Interviewer: The target is a VRR-NUC domain protein: MNLAKIPADIPVFGDVNFRGKCPLETPEQISFLTLLRREFPDLAEIAVHIRNEGKRSKRQGAQQKAEGMNTGASDIVIPCEPPILIELKRRDHTLSSTSNEQLKYLINAQKLGAFACYALGAVGAMEAVRVWHTTKTAR

The starting nanobody, numbered sequentially along its chain, is: QVQLVETGGGLVQPGGSLRLSCTASGFSIRNRVMTWYRQAPGKQRELVAVILPNPDNANYTDSVRGRFTISRDNTKNMVYLQMNSLKPEDTAVYYCNVEGIDSWGQGTQVTVSS

The predicted pose of the binder on its target:
């Protein structure tokens, strides 16, 4: 994905210089949830994986939006304080993409006080949660 | 390649001040969480301060809160640590670090002694 398009205020967790073979995003999500249960079990109990992917007609997409479904919602939502919103990408970010809808969602959520970020792999996602934990009281 | 160079350490009396600088090269600190750590002789490295890409979002370990201030300048690719009201317990080698990249500089020695 193109890191230069991400606003400076949006964090990107993980090794942006890593290149090579790495898991797809779904295995990384599973790994992240396993690691999260080990280190932050209370957060893991409330973590939600949002499946906005799938084959949709133009009509189905319009109906879902009218019913309050936001396109581009983050892959992982943890409704803690502040909320954690993670767009999980592959460890090698050049093998992943980000849509304008995903980016707009993270920007808007951050403006409303959420901890909104991109994370490269499960390790990147765990780093995001640890930084959240370290910084949540700094308001 | 990726380099972090810490400067600004020295010998100072208790109650004194120092300003540490971290110059990053080989990557942009933009979008990155930046951190200061310190390590005293015979002790584990400990977190001192962290700053998010939004510079208004920072936090500190309890022992330095109110005395130390972390800041960043993305255009210069630099991170700073202003250290006020220094105590002998602050004596350590100070390192800056970038989240997600395992690269460390040599650090800068801070010694607080009468």
């Amino acid at each position: 994905m193109n890191l230069a398009k991400i606003p400076a205020d949006i964090p990107v967790f993980g090794d942006v210089n890593f290149r090579g073979k790495c898991p797809l995003e779904t295995p990384e999500q599973i790994s992240f949830l396993t690691l999260l249960r080990r280190e932050f079990p209370d957060l893991a109990e409330i973590a939600v994986h949002i499946r906005n992917e799938g084959k949709r007609s133009k009509r189905q997409g319009a109906q879902q939006k009218a019913e309050g479904m936001n396109t581009g919602a983050s892959d992982i939502v943890i409704p803690c304080e502040p909320p954690i919103l993670i767009e999980l990408k592959r460890r090698d970010h050049t093998l992943s993409s980000t849509s304008n809808e995903q980016l707009k969602y993270l920007i808007n959520a951050q403006k409303l006080g959420a901890f909104a970020c991109y994370a490269l792999g499960a390790v990147g996602a765990m780093e995001a949660v640890r930084v959240w934990h370290t910084t949540k009281t700094a308001r | 390649q990726v380099q972090l160079v810490e400067t600004g350490g020295g010998l100072v009396q208790p109650g004194g001040s120092l300003r540490l600088s971290c110059t990053a090269s080989g990557f942009s600190i933009r979008n990155r969480v930046m951190t200061w750590y310190r390590q005293a002789p015979g002790k584990q490295r400990e977190l001192v301060a962290v700053i998010l890409p939004n510079p208004d979002n920072a936090n500190y370990t309890d022992s330095v809160r109110g005395r130390f201030t972390i800041s960043r300048d993305n255009t210069k690719n630099m991170v700073y640590l202003q250290m006020n009201s220094l105590k002998p317990e602050d004596t350590a080698v100070y390192y800056c670090n970038v989240e997600g990249i395992d690269s460390w500089g040599q650090g800068t020695q801070v010694t607080v002694s009468s």

All structures and binding outcomes here are computed predictions, and none is a measurement.

What happens with Pro53 to Gly and Asn54 to Lys, in the binder's CDR2?

Designer: The predicted effect is strongly negative. Pro53 rests against the target's Asp9 and Pro11, while Asn54 only grazes Asp9, and the mutant has no reliable pose. Glycine removes the ring and may loosen the loop, though the two mutations cannot be judged separately.

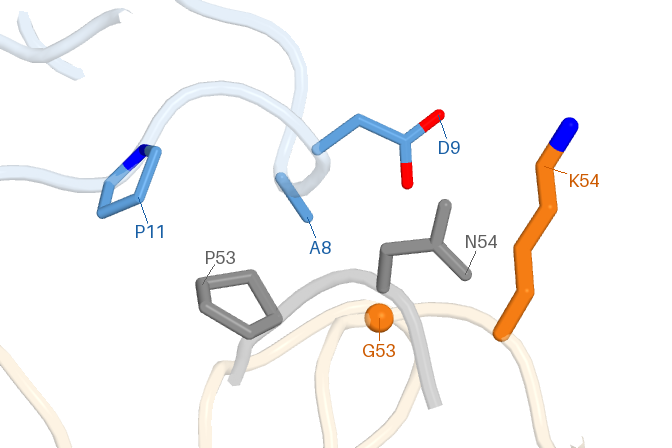
Pro53 to Gly and Asn54 to Lys near target Ala8, Asp9 and Pro11, with old side chains gray, new ones orange and target residues blue. Only one of the repeated predictions is pictured each time, with dashes for its possible hydrogen bonds; the text goes by what most predictions agree on, which may be fewer bonds.

Interviewer: What about Gly100 to Arg, in CDR3?

Designer: That has a negative predicted effect. Gly100 makes a backbone hydrogen bond with target Asp15, whereas arginine bonds to target Thr134, and CDR2's contacts rearrange. A long side chain may disturb the close approach that glycine allows. The starting design remains the running best.

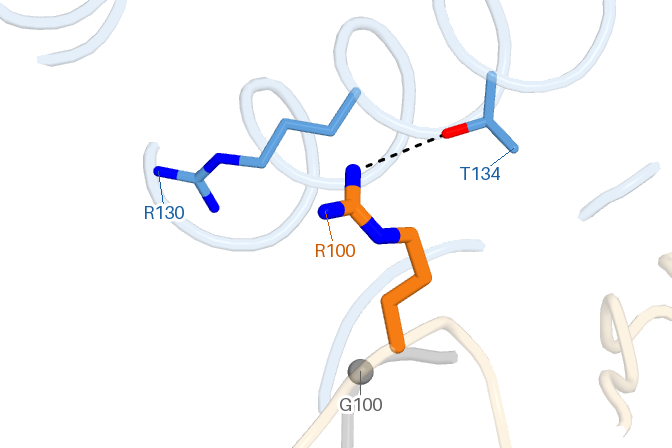
Gly100 to Arg near target Arg130 and Thr134, with the old binder laid onto the new pose.

Interviewer: And Asn59 to Glu in CDR2, with Ile101 to Asn in CDR3?

Designer: The predicted effect is neutral, so neither is kept. Glu59 trades a hydrogen bond to target Thr134's backbone for a salt bridge with target Arg139. Position 101 loses its faint contacts, and binder Arg32 loses two hydrogen bonds. Gains and losses plausibly cancel.

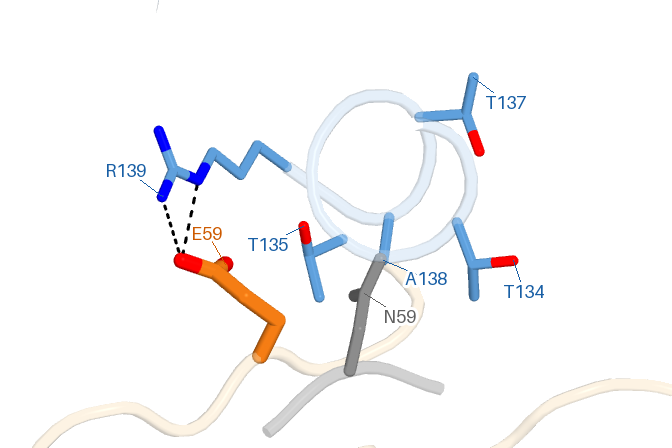
Asn59 to Glu beside target Thr134, Thr135, Ala138 and Arg139.

Interviewer: How does Glu99 to Val, in CDR3, fare?

Designer: Its predicted effect is positive, making this mutant the running best. Glu99 lies against target Phe13 and Glu127, putting two negative charges close together. Valine keeps both contacts and adds target Val131. The likely benefit is relief from repulsion, plus a nonpolar side chain suited to phenylalanine and valine neighbours.

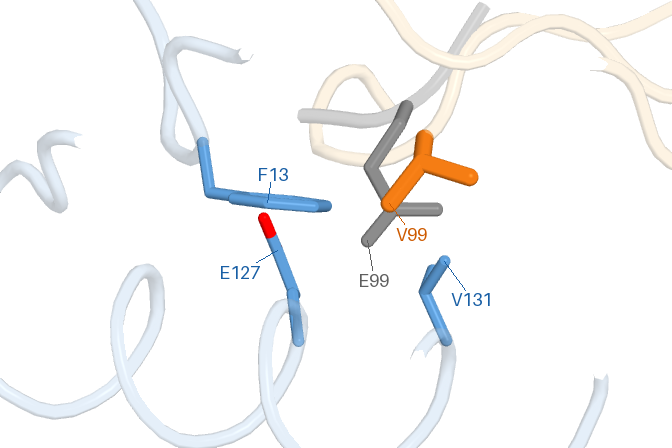
Glu99 to Val among target Phe13, Glu127 and Val131.

Interviewer: Suppose Arg32 to Met, in CDR1, comes with Leu52 to Trp and Pro53 to Trp, in CDR2?

Designer: The prediction shows a large negative effect. In the running best, Arg32 bonds to target Gly14's backbone, Leu52 sits against target Phe115, Val131 and Thr135, and Pro53 meets Asp9 and Pro11. The mutant finds no convincing pose. Two adjacent tryptophans may be too bulky, although methionine could also contribute.

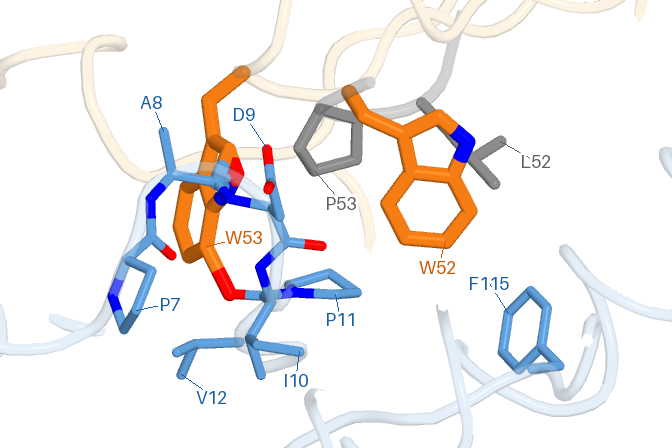
Pro53 to Trp and Leu52 to Trp beside target Pro7 through Val12 and Phe115.

Interviewer: What of Asn54 to Phe with Asn59 to Ala?

Designer: Together they have a strongly negative predicted effect. Phe54 gains contact with target Asp9 and Gln110, polar partners for an oily ring. Ala59 still touches target Thr135 and Ala138 but cannot bond to Thr134. The Glu59 mutant also lacks that bond without an overall cost, so the contacts do not readily explain the drop.

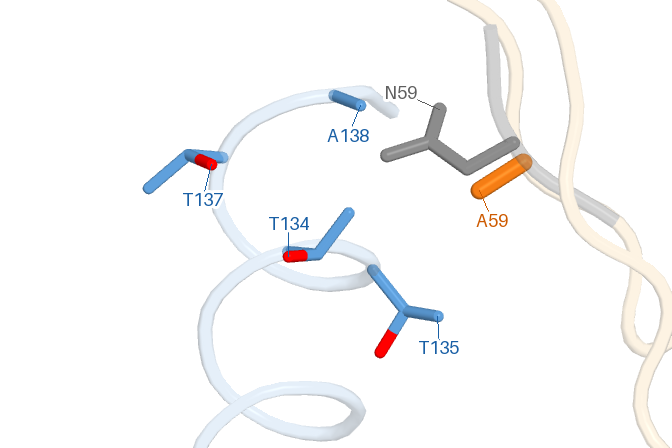
Asn59 to Ala beside target Thr134, Thr135, Thr137 and Ala138.

Interviewer: And Arg32 to Leu with Leu52 to Phe?

Designer: This pair is positive in the prediction, and both join Val99 in the running best. Leu32 gives up arginine's bond to target Gly14 and settles against target Val16, a natural hydrophobic partner. Phe52 touches the same three residues as leucine. Binder Val2 and Phe27 also reach target Asn17, while a few other CDR1 contacts disappear. The Val16 contact may help, but neither mutation is tested alone.

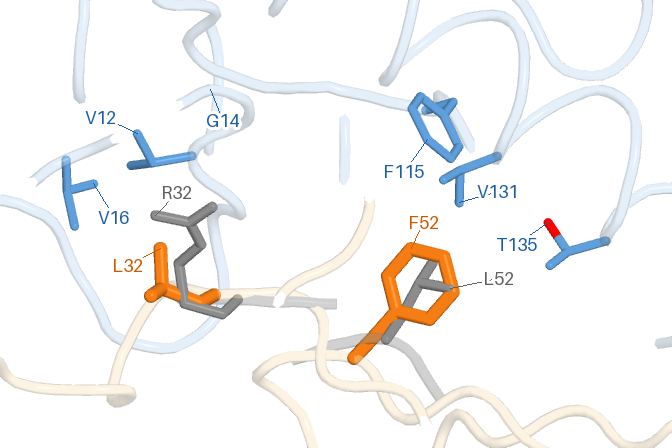
Leu52 to Phe and Arg32 to Leu with target Val12, Gly14, Val16, Phe115, Val131 and Thr135.

Interviewer: Where do Pro53 to Val and Val99 to Asp lead?

Designer: To a sharply negative predicted effect. Pro53's contact with target Pro11 and Val99's with Phe13, Glu127 and Val131 give way to an uncertain pose. Aspartate would put negative charge back beside Glu127, which fits the earlier result at position 99, but losing the proline may matter too.

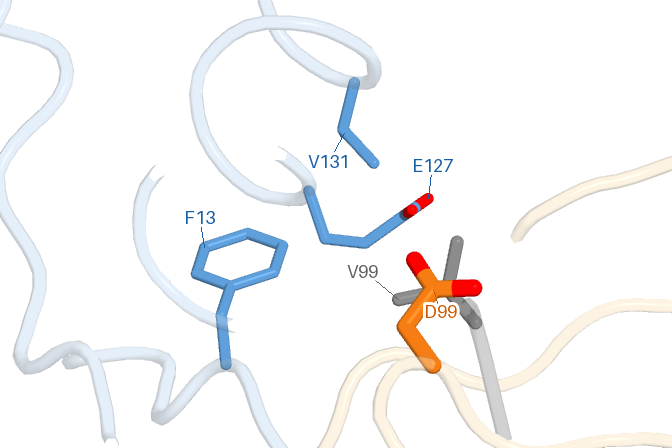
Val99 to Asp near target Phe13, Glu127 and Val131, with the mutant laid onto the earlier design's pose.

Interviewer: How about Arg30 to Gly and Leu32 to Ala in CDR1, plus Asn57 to Met in CDR2?

Designer: The predicted effect is heavily negative, and no dependable pose emerges. Arg30 hydrogen-bonds to the backbones of target Leu3, Ala4 and Ile6, which glycine has no side chain to reach. Alanine offers target Val16 less surface than leucine. Since Asn57 only brushes target Arg139, the CDR1 losses seem the likelier cause.

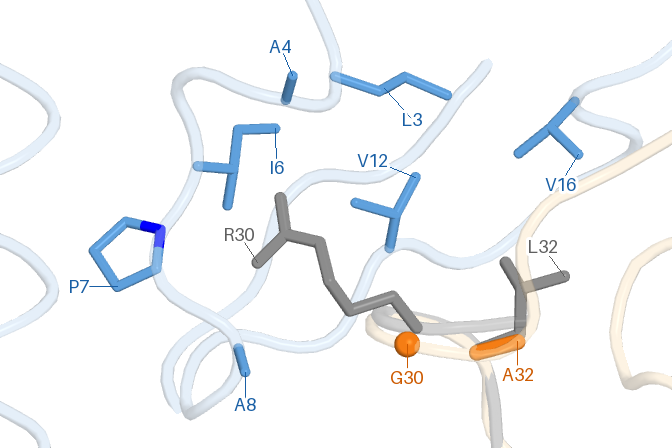
Arg30 to Gly and Leu32 to Ala near target Leu3, Ala4, Ile6 and Val16, with the mutant laid onto the earlier design's pose.

Interviewer: What do Phe27 to Arg, in CDR1, and Pro53 to Lys do?

Designer: Their predicted effect is negative by a wide margin. Phe27 leans on target Asn17 and Pro53 on Pro11, and with flexible, charged replacements the binder cannot be placed reliably. Small, branched, aromatic and charged substitutes for Pro53 all accompany that result, suggesting that its rigid ring matters, though it never changes alone.

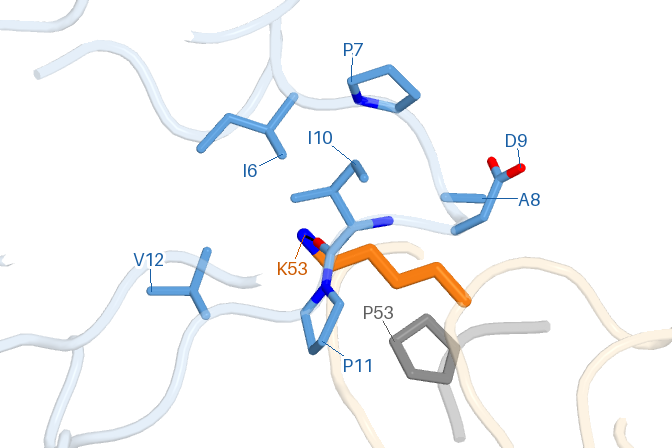
Pro53 to Lys beside the target stretch from Ile6 to Val12.

Interviewer: And Gly26 to Pro with Asn31 to Val, both in CDR1?

Designer: A large negative effect is predicted. Val31 keeps asparagine's packing against target Ile6 and Val12, and the backbone bond with Val12. It has no amide, however, to bond with the backbones of target Pro7 and Ile10, which may leave those polar groups unsatisfied. Pro26 loses a light touch on target Asn17 and could also constrain the loop.

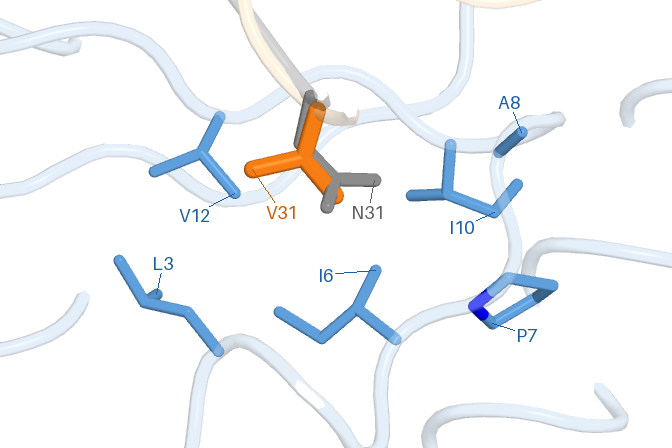
Asn31 to Val among target Ile6, Pro7, Ile10 and Val12.

Interviewer: What about Gly26 to Ser with Leu32 to Tyr?

Designer: The predicted effect comes out strongly negative. Gly26 skims target Asn17 and Leu32 meets Val16, but the mutant has no trustworthy pose. Tyrosine may fit poorly where leucine's branched shape works, or position 26 may need glycine's backbone freedom.

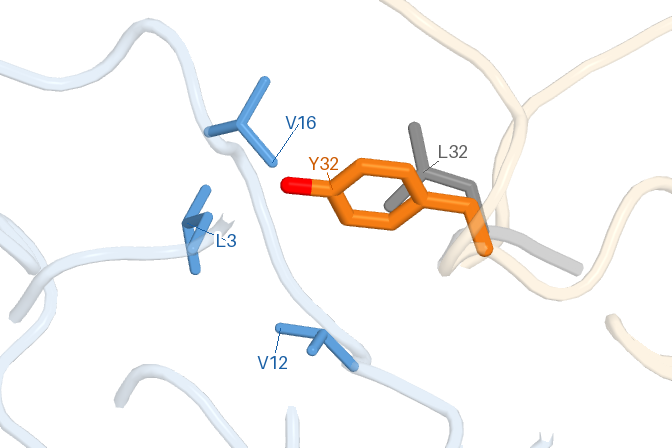
Leu32 to Tyr near target Leu3, Val12 and Val16.

Interviewer: How do Phe27 to Leu, Phe52 to Leu and Asn59 to Tyr fare together?

Designer: They give a positive predicted effect, and all three enter the running best. Position 27 shifts from target Asn17 to Val16, a good match for leucine, and binder Gly26 gains a backbone bond to Asn17. Tyr59 gives up asparagine's bond, at this stage to target Ala138, and lies against Thr135 and Arg139, where an aromatic ring can suit arginine's flat, charged end. The restored Leu52 touches its three partners only lightly. No single mutation can take the credit.

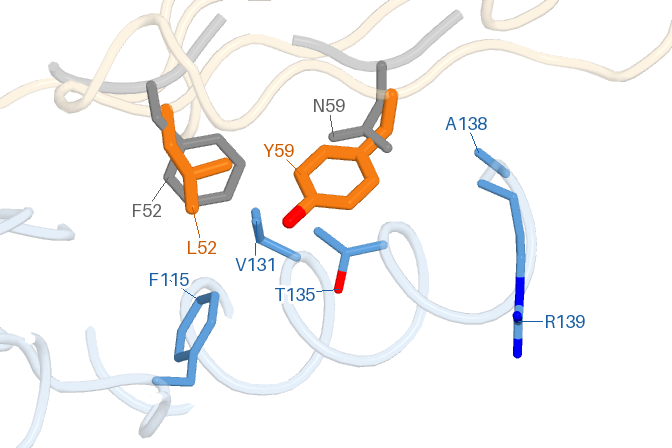
Asn59 to Tyr and Phe52 to Leu with target Phe115, Val131, Thr135, Ala138 and Arg139.

Interviewer: What follows from Leu52 to Met with Val99 to Ala?

Designer: The effect is predicted to be strongly negative. Met52 presses more firmly on target Phe115 but loses the light contacts with Val131 and Thr135. Ala99 loses target Phe13 and Glu127 and scarcely reaches Val131. Methionine's share is unknown, but position 99 appears to need enough bulk to fill its space, as well as no negative charge.

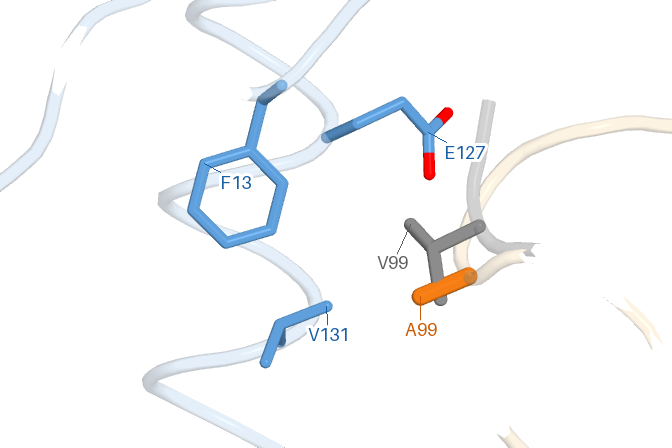
Val99 to Ala among target Phe13, Glu127 and Val131.

Interviewer: And Tyr59 to Asp with Gly100 to Gln?

Designer: That pair's predicted effect is severely negative, leaving the pose unresolved. Aspartate lacks the ring that covers target Thr135 and Arg139, although an acid, glutamate, is tolerated here in an earlier mutant. Gly100 lies lightly against target Gly14, Asp15 and Glu127, and glutamine, like arginine, may crowd that spot.

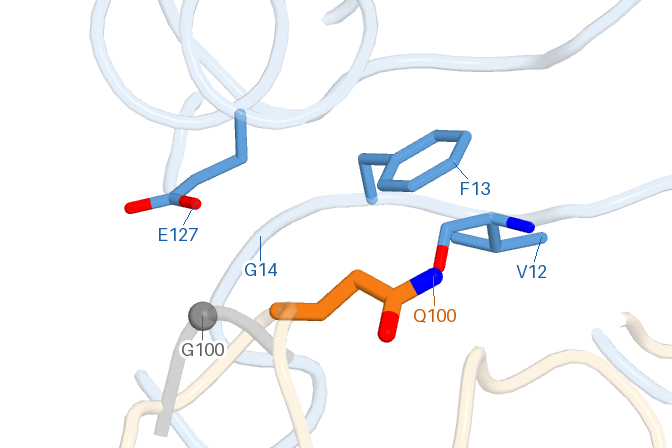
Gly100 to Gln near target Val12, Phe13, Gly14 and Glu127, with the mutant laid onto the earlier design's pose.

Interviewer: What about Tyr59 to Asn with Ile101 to Thr?

Designer: In the prediction, the effect is large and negative. Asn59 bonds to target Thr134's backbone and touches Thr135 and Ala138, but leaves Arg139. Thr101 sits closer against target Asp15 than isoleucine does. In CDR1, Gly26's bond to target Asn17, Arg30's bond to Leu3 and Asn31's packing on Val12 all go. Those losses may outweigh the gains, though the contacts do not show which mutation causes them.

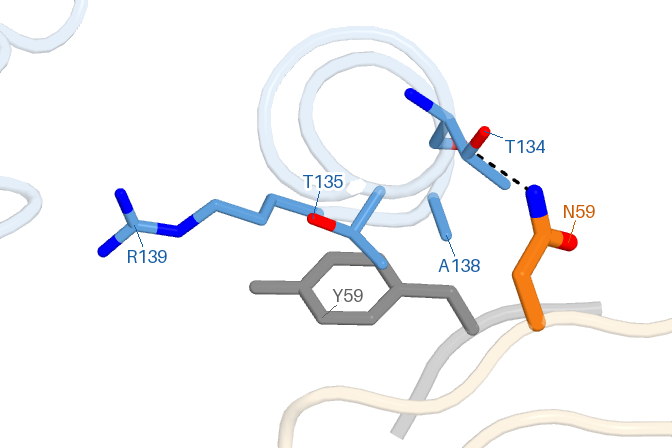
Tyr59 to Asn beside target Thr134, Thr135, Ala138 and Arg139.

Interviewer: Which design is best overall?

Designer: The one carrying Phe27 to Leu, Arg32 to Leu, Asn59 to Tyr and Glu99 to Val, with position 52 back at leucine. Its modelled interface is confident, and its predicted effect relative to the start is strongly positive.

Its sequence is: QVQLVETGGGLVQPGGSLRLSCTASGLSIRNLVMTWYRQAPGKQRELVAVILPNPDNAYYTDSVRGRFTISRDNTKNMVYLQMNSLKPEDTAVYYCNVVGIDSWGQGTQVTVSS

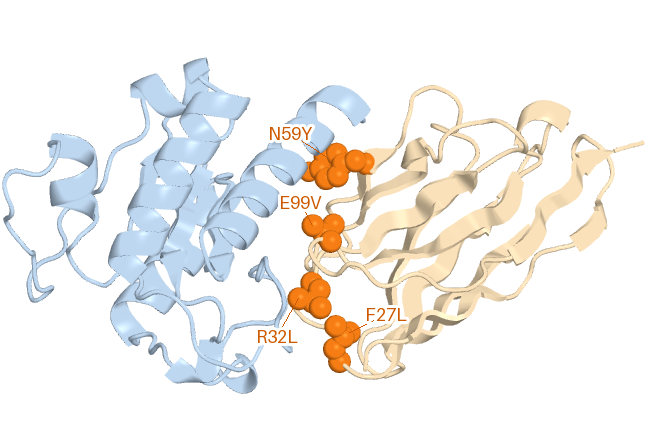
The whole final complex, with the target pale blue, the binder pale orange and side chains that differ from the start as orange spheres.

Interviewer: What does this target want from a binder?

Designer: The predictions favor polar side chains facing the exposed backbone near the target's N-terminus: binder Arg30 for Leu3, Ala4 and Ile6, and Asn31 for Pro7 and Ile10. They favor moderately sized hydrophobic residues nearby, with leucines at 27 and 32 against target Val16, and valines at 33 and 99 against target Phe13 and Val131. Binder Pro53 rests on target Pro11, while Tyr59 covers Thr135 and Arg139, and framework residues Tyr60 and Arg65 bond to target Ala138.

The predictions disfavor an acid at 99, next to target Glu127, and a long side chain at 100. On evidence from combined mutations only, they also argue against shrinking Val99, replacing Gly26 or Pro53, or removing the hydrogen-bonding side chains at 30 and 31.